An aspartate on a helix, hydrogen-bonded to both the backbone and a side chain of a nanobody loop, marks this site on the target, a PTS EIIB type-4 domain-containing protein from Lactobacillaceae. The structures and binding effects described here are a computer model's best guesses, and none has been measured.

Target sequence: MITLFRIDDRLIHGQVAMAWSRAAKADVIIAVDNTAANNKVQKMALMMAKPSGVGVEIVDTKNFPDIFYKYKHKNVMLVVGNPIEAKTIIDGLDKDTNFAVNLGNLKSGEKKERISESIYVTPEEKDSLNQIKDMGIKIFIQGTPTSKKVYY

Starting nanobody (VHH): QVQLVETGGGLVQPGGSLRLSCTASGFTFSWYPMNWVRQAPGKGLEWLSSILASSGTPTYADSVKGRFTISRDNAKNTLYLQMNSLQPDDTAVYFCARDSFNPESDGFAYWGQGTQVTVSS

This is the structural model for those sequences.
């Protein structure tokens, strides 16, 4: 069961990951990022950042279905590195899969528009967020569990 | 709406072979593990084999291991079961089935109507 669906380009970041995994009552964090999943150094750094007592899987979008099915009966905190990959995952799920999307962190960069304090998006990423919203999925901006929730 | 349709059943002599197909629609086939299940006359359901969505890794019940081969073609939305060395006790209705991501489901959520396989002299 997806207890949290978060978009965060840091994927697993110490204090934030610990706070959210506790709030989500997560048994496992599945981090989805096509770059990180294929980079040994980045995977090692993410594994070292895992919250105590919580499993971690780091996968690309191709291998996500098999890993997600493995944890079907567990509380899953799903963290996706960007809105484009998030849309890909959402398109593959059954329409009766019920969740909201937490828009957590997308760092500033070239050709990005700021839509909130810690949320910067390319035009393509913004289009993906709008498509997710058009599917009837609520998107909320919240960096930490104690931060104010703002709907996108 | 999820639909699964089995084909390829029929009458075969002992020691013979058949290949079953299951055509899927109404969902993203390449995202879901797929299964073959059979029901012999007057018996309960027997799980035979599963295949993972992405890796294509198969698993088999002991009763069919070495004789049956599960495969899938994600581009054609089709699941296959190659059945070799068939014996009379393989006579059954054969179903393809898909699980759900709903954790409250105790069994397979979606089933085809089945295809009859009869192994007889």
């Amino acid at each position: 069961m997806i207890t949290l669906f978060r978009i965060d380009d840091r994927l697993i970041h110490g204090q934030v990951a610990m706070a959210w995994s506790r709030a989500a009552k997560a048994d496992v964090i599945i981090a989805v990022d096509n770059t990180a999943a294929n980079n040994k150094v980045q995977k090692m750094a993410l594994m070292m950042a895992k919250p105590s007592g919580v499993g971690v899987e780091i996968v690309d979008t191709k291998n996500f279905p098999d890993i997600f099915y493995k944890y079907k009966h567990k509380n899953v905190m799903l963290v996706v590195g960007n809105p484009i990959e998030a849309k890909t995952i959402i398109d593959g799920l059954d329409k009766d899969t019920n969740f909201a999307v937490n828009l957590g962190n997308l760092k500033s960069g070239e050709k990005k528009e700021r839509i909130s304090e810690s949320i910067y998006v390319t035009p393509e990423e913004k289009d993906s967020l709008n498509q997710i919203k058009d599917m009837g999925i609520k998107i909320f901006i919240q960096g930490t569990p104690t931060s104010k929730k703002v709907y996108y | 709406q999820v639909q699964l349709v089995e084909t390829g059943g029929g009458l075969v002599q002992p020691g013979g072979s058949l290949r079953l197909s299951c055509t899927a629609s109404g969902f993203t086939f390449s995202w879901y593990p797929m299964n073959w299940v059979r029901q012999a006359p007057g018996k309960g359901l027997e799980w035979l084999s599963s295949i993972l969505a992405s890796s294509g890794t198969p698993t088999y019940a002991d009763s069919v291991k070495g004789r049956f081969t599960i495969s899938r073609d994600n581009a054609k939305n089709t699941l296959y079961l190659q059945m070799n060395s068939l014996q009379p006790d393989d006579t059954a209705v054969y179903f393809c089935a898909r699980d759900s991501f709903n954790p409250e489901s105790d069994g397979f959520a979606y089933w085809g109507q089945g295809t009859q396989v009869t192994v007889s002299s």

Numbering runs sequentially along each chain and follows no antibody scheme. The aspartate is target Asp66, which meets the binder's CDR2. CDR1 lies over a largely nonpolar patch around target Phe64 and Ile89, while CDR3 reaches target Phe68, Tyr69 and Lys72. Each candidate makes one mutation in the current lead, the best binder so far, beginning with the starting nanobody.

Is the F101Y variant predicted to be the better binder here?

Result: No, it is predicted comparable, and the current lead stays. In CDR3, Phe101 rests against target Phe68, Tyr69 and Leu93. Tyrosine keeps the aromatic neighbours but loses Leu93, and binder Asp99 loses its hydrogen bond to target Tyr69.

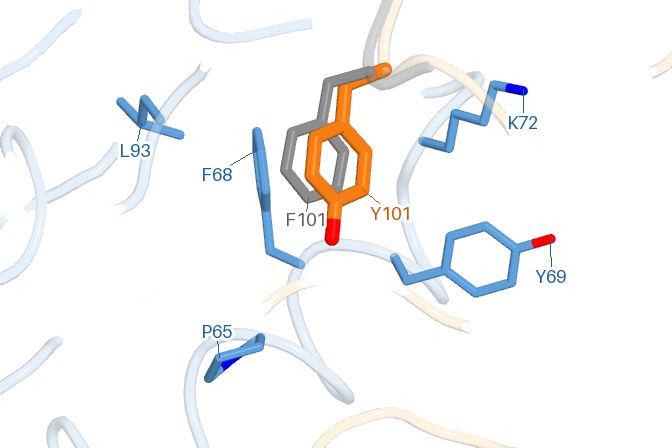
F101Y beside target Phe68, Tyr69 and Leu93, with the old side chain gray, the new one orange and target residues blue. In every panel, a dashed line is a polar contact in that particular model; a bond that most other predictions lack is treated as absent in the text.

Can you tell me if F101V is expected to compromise binding?

Result: Yes, predicted binding is compromised, so Phe101 stays. Valine touches only target Phe68, giving up Tyr69 and Leu93. A short, branched side chain probably cannot span the surface that an aromatic ring covers.

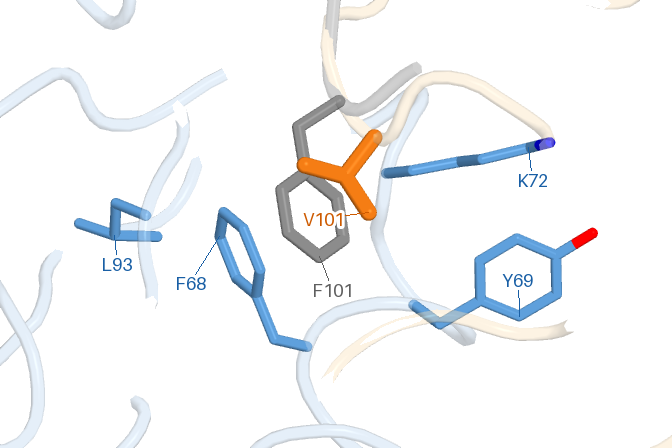
F101V with target Phe68, Tyr69, Lys72 and Leu93.

Does the nanobody bind the target better with P33Y in the model?

Result: No, it is predicted far worse, and the mutation is dropped. Pro33 in CDR1 sits against target Tyr69, and with tyrosine there the complex cannot be modelled reliably. The large ring may not fit, or the loop may need proline's rigidity.

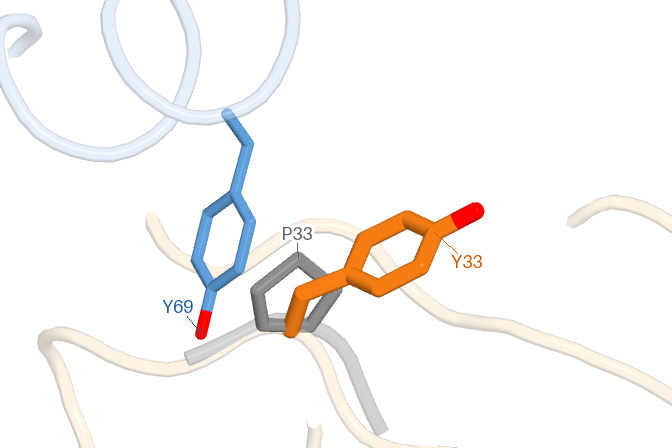
P33Y beside target Tyr69.

Is P103R predicted to make the better binder?

Result: No, the prediction is comparable, so Pro103 stays. This CDR3 proline touches target Met1, whereas arginine finds no lasting partner. Binder Asn102 gains contact with target Thr97, but binder Tyr32 loses its packing against target Asp94, and binder Asp99 lets go of target Tyr69.

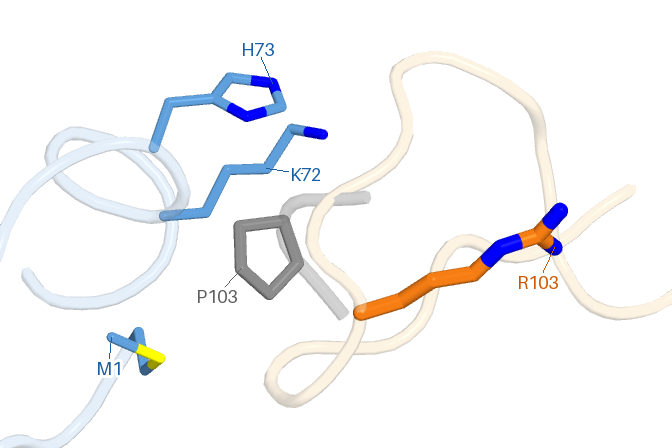
P103R near target Met1, Lys72 and His73.

Is A53Y expected to compromise binding?

Result: Yes, predicted binding is badly compromised, and alanine stays. The backbone of Ala53 in CDR2 hydrogen-bonds to target Asp66. The candidate has no trustworthy bound structure, so it is only an inference that tyrosine's bulk prevents this close approach.

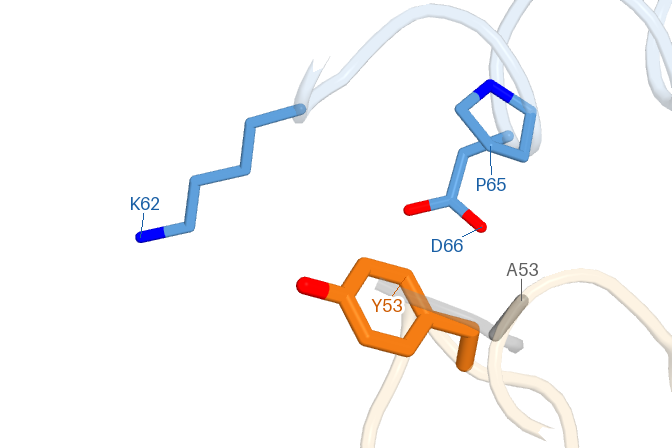
A53Y with target Lys62, Pro65 and Asp66.

Does the modelled nanobody bind better with P103T?

Result: No, predicted binding is about the same, and the current lead stands. Threonine gives up proline's contact with target Met1. Binder Asp99 and Ser100 lose hydrogen bonds to target Tyr69 and Lys72 respectively, and binder Phe101 leaves target Leu93. Perhaps in compensation, binder Thr28 gains a hydrogen bond to the backbone of target Asp91 and touches Gly92.

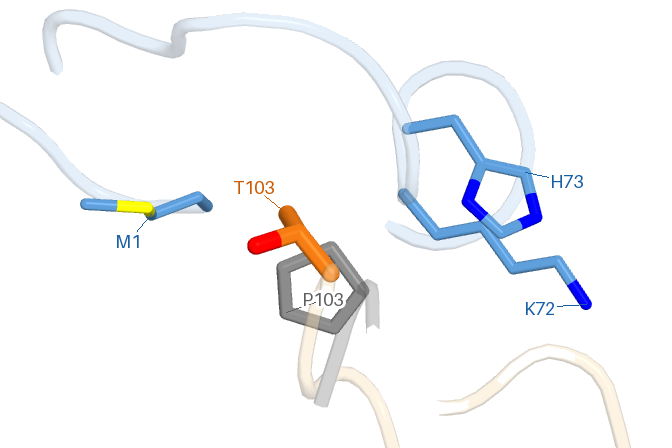
P103T near target Met1, Lys72 and His73.

Is the S105P variant predicted to be the better binder?

Result: No, it is predicted comparable and is not kept. Ser105 in CDR3 only grazes target Lys72, and proline makes no consistent contact, so little seems to be at stake here.

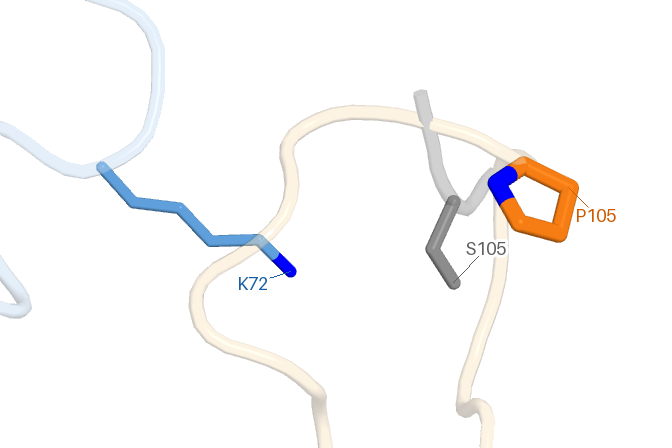
S105P near target Lys72.

Can you tell me if L52H compromises binding in the model?

Result: Yes, predicted binding suffers severely, so Leu52 stays. This CDR2 leucine lies against target Asp66, and with histidine the nanobody has no dependable placement. A flat, polar ring may be a poor substitute for leucine's nonpolar shape.

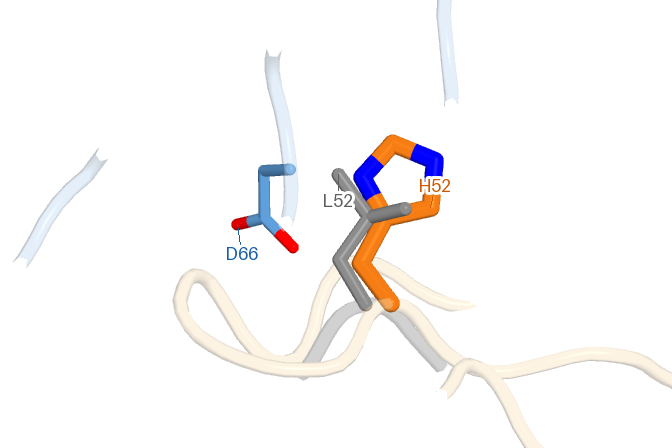
L52H beside target Asp66.

Is the nanobody expected to bind the target better with W31F?

Result: Yes, it is predicted better, and this candidate becomes the current lead. Trp31 in CDR1 covers target Phe64, Pro65, Thr88, Ile89, Gly92 and Leu93, and phenylalanine keeps all but Thr88. Binder Thr28 also gains a hydrogen bond to the backbone of target Asp91 and a contact with Gly92. The smaller ring may let the loop settle more comfortably on the patch.

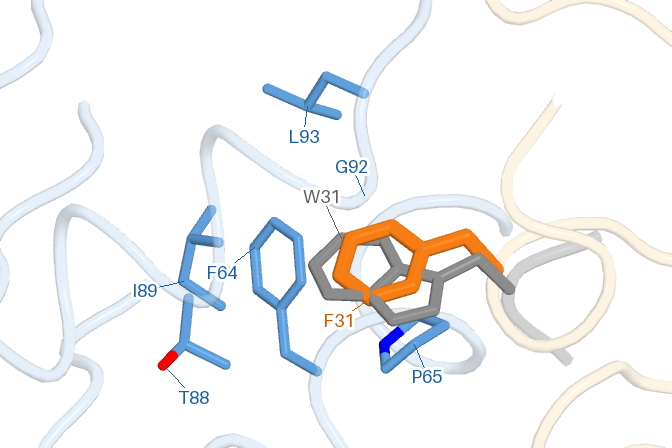
W31F with target Phe64, Pro65, Thr88, Ile89, Gly92 and Leu93.

With Phe31 in place, is the F101Y variant predicted to be the better binder?

Result: No, it is again predicted comparable, and Phe101 stays. In the current lead, phenylalanine meets target Phe68 and Tyr69. Tyrosine keeps both and adds Leu93, but the extra contact brings no clear benefit.

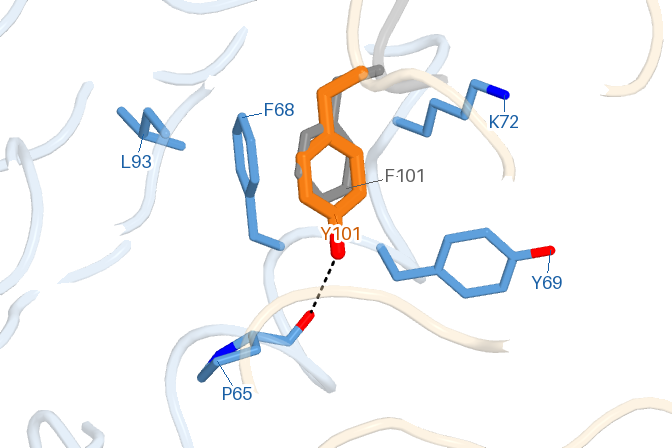
F101Y with target Phe68, Tyr69, Lys72 and Leu93.

Is L52I expected to compromise binding?

Result: Yes, predicted binding is badly compromised, and leucine stays. Isoleucine still touches target Asp66, but the side chain of binder Ser55 loses its hydrogen bond to that aspartate. Branching closer to the backbone may distort CDR2, even though the two residues are alike in size and greasiness.

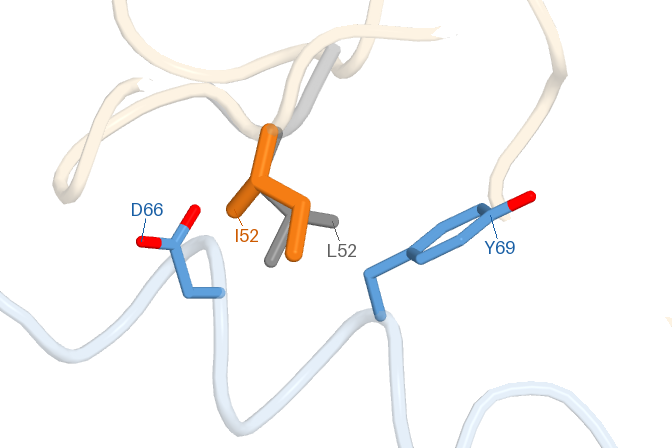
L52I beside target Asp66 and Tyr69.

Does the nanobody bind better with D99E in the model?

Result: Yes, it is predicted better, making W31F+D99E the current lead. Like aspartate, glutamate at this CDR3 position rests on target Tyr69, hydrogen-bonds to it and forms a salt bridge with target Lys72. The unchanged contacts do not explain the gain, though the longer side chain may reach its partners with less strain.

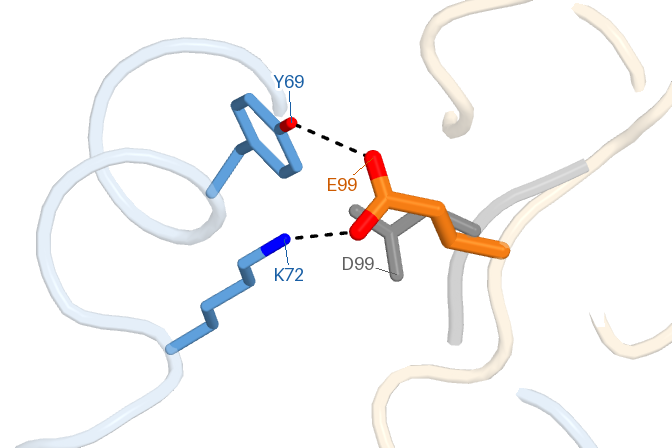
D99E with target Tyr69 and Lys72.

Is F27W predicted to make the better binder?

Result: No, the prediction is comparable, so Phe27 stays. This CDR1 residue just brushes target Asp94, and tryptophan holds no stable contact. The larger ring appears to add nothing to the interface.

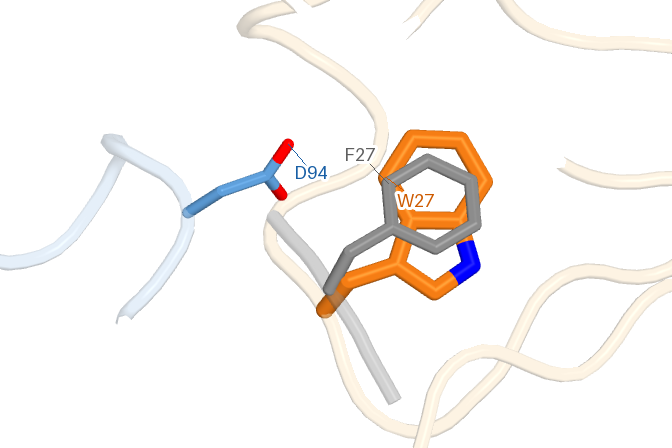
F27W near target Asp94.

Can you tell me if S54G is expected to compromise binding?

Result: Yes, predicted binding is compromised, and serine stays. Ser54 in CDR2 bonds through its hydroxyl to the backbone of target Lys62, and through its own backbone to target Asp66. Glycine keeps only the latter hydrogen bond. The missing hydroxyl, perhaps along with a floppier loop, is the likely cause.

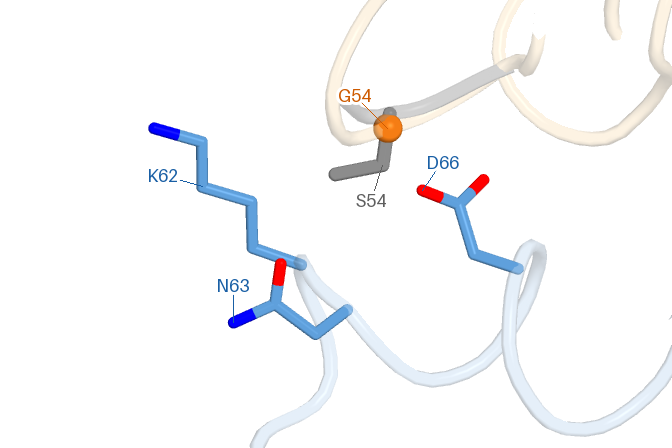
S54G with target Lys62, Asn63 and Asp66.

Does the modelled W31F+D99E nanobody bind better with F101Y?

Result: Yes, it is predicted better, and the mutation joins the current lead. Either ring lies against target Phe68, Tyr69 and Lys72, and binder Tyr32 loses its packing on target Asp94, so the contacts offer no explanation. Only D99E separates this candidate from the previous F101Y candidate, which suggests that tyrosine's benefit depends on binder Glu99.

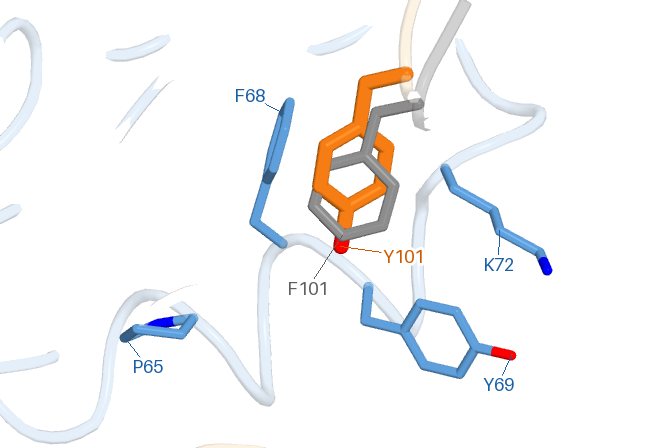
F101Y with target Pro65, Phe68, Tyr69 and Lys72.

Is the F31W variant predicted to be the better binder here?

Result: No, it is predicted far worse, so Phe31 stays. Tryptophan keeps target Phe64, Pro65, Ile89 and Gly92 and regains Thr88, while binder Asn102 loses a hydrogen bond to target Asp96. The bulkier ring may shift the nanobody enough to disturb CDR3.

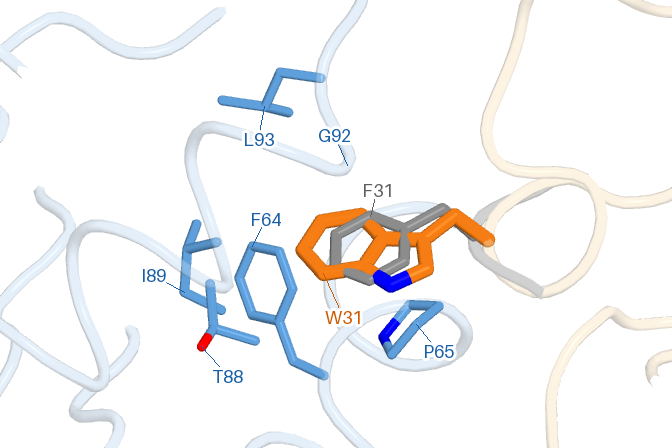
F31W with target Phe64, Pro65, Thr88, Ile89 and Gly92.

Is L52Y expected to compromise binding?

Result: Yes, predicted binding is compromised, and leucine stays. Both side chains touch target Asp66 and Tyr69, but with tyrosine the hydrogen bond from binder Asn102 to target Asp96 disappears. Taken with histidine and isoleucine, this suggests that the position depends on leucine's particular shape.

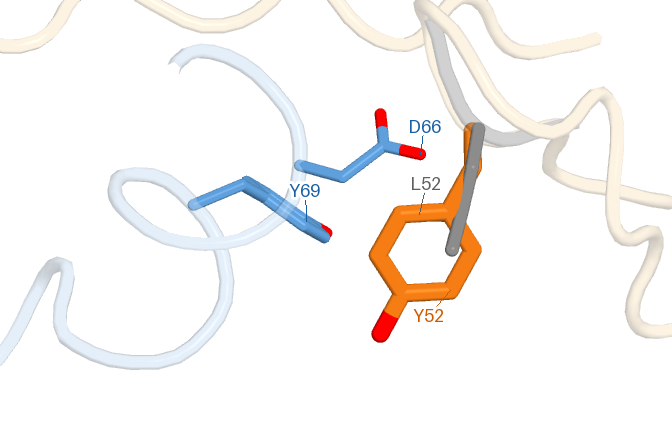
L52Y beside target Asp66 and Tyr69.

Which design is best overall?

It is W31F+D99E+F101Y, which is predicted to bind far better than the starting nanobody and has a confidently modelled interface.

Final sequence: QVQLVETGGGLVQPGGSLRLSCTASGFTFSFYPMNWVRQAPGKGLEWLSSILASSGTPTYADSVKGRFTISRDNAKNTLYLQMNSLQPDDTAVYFCARESYNPESDGFAYWGQGTQVTVSS

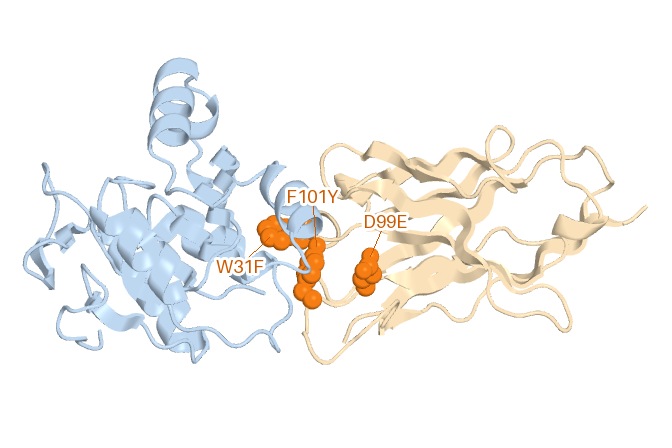
The whole final complex, with the target pale blue, the binder pale orange and the side chains of W31F+D99E+F101Y as orange spheres.

What does this target want from a binder?

In CDR1, the predictions favor phenylalanine at position 31, covering target Phe64, Pro65, Ile89 and Gly92, and a compact Pro33 against target Tyr69. Binder Thr28 and Tyr32 add hydrogen bonds along the target's Asp91 to Asp94 stretch, although neither is tested by mutation.

In CDR2, they favor keeping Leu52, Ala53, Ser54 and Ser55 around target Asp66. Leucine supplies the packing, the small residues offer their backbone to the aspartate, and the serine hydroxyls bond to target Lys62, Asn63 and Asp66.

In CDR3, they favor the longer acid, Glu99, against target Tyr69 and Lys72, and an aromatic ring at position 101 over target Phe68 and Tyr69, preferably tyrosine once Glu99 is present. Binder Arg98 forms a salt bridge with target Asp94, and binder Asn102 hydrogen-bonds to target Asp96, though these too are untested.

The mutations tried at binder positions 27, 103 and 105 make little predicted difference. The predictions argue against tryptophan at 31, tyrosine at 33 or 53, glycine at 54, valine at 101, and histidine, tyrosine or even isoleucine in place of Leu52.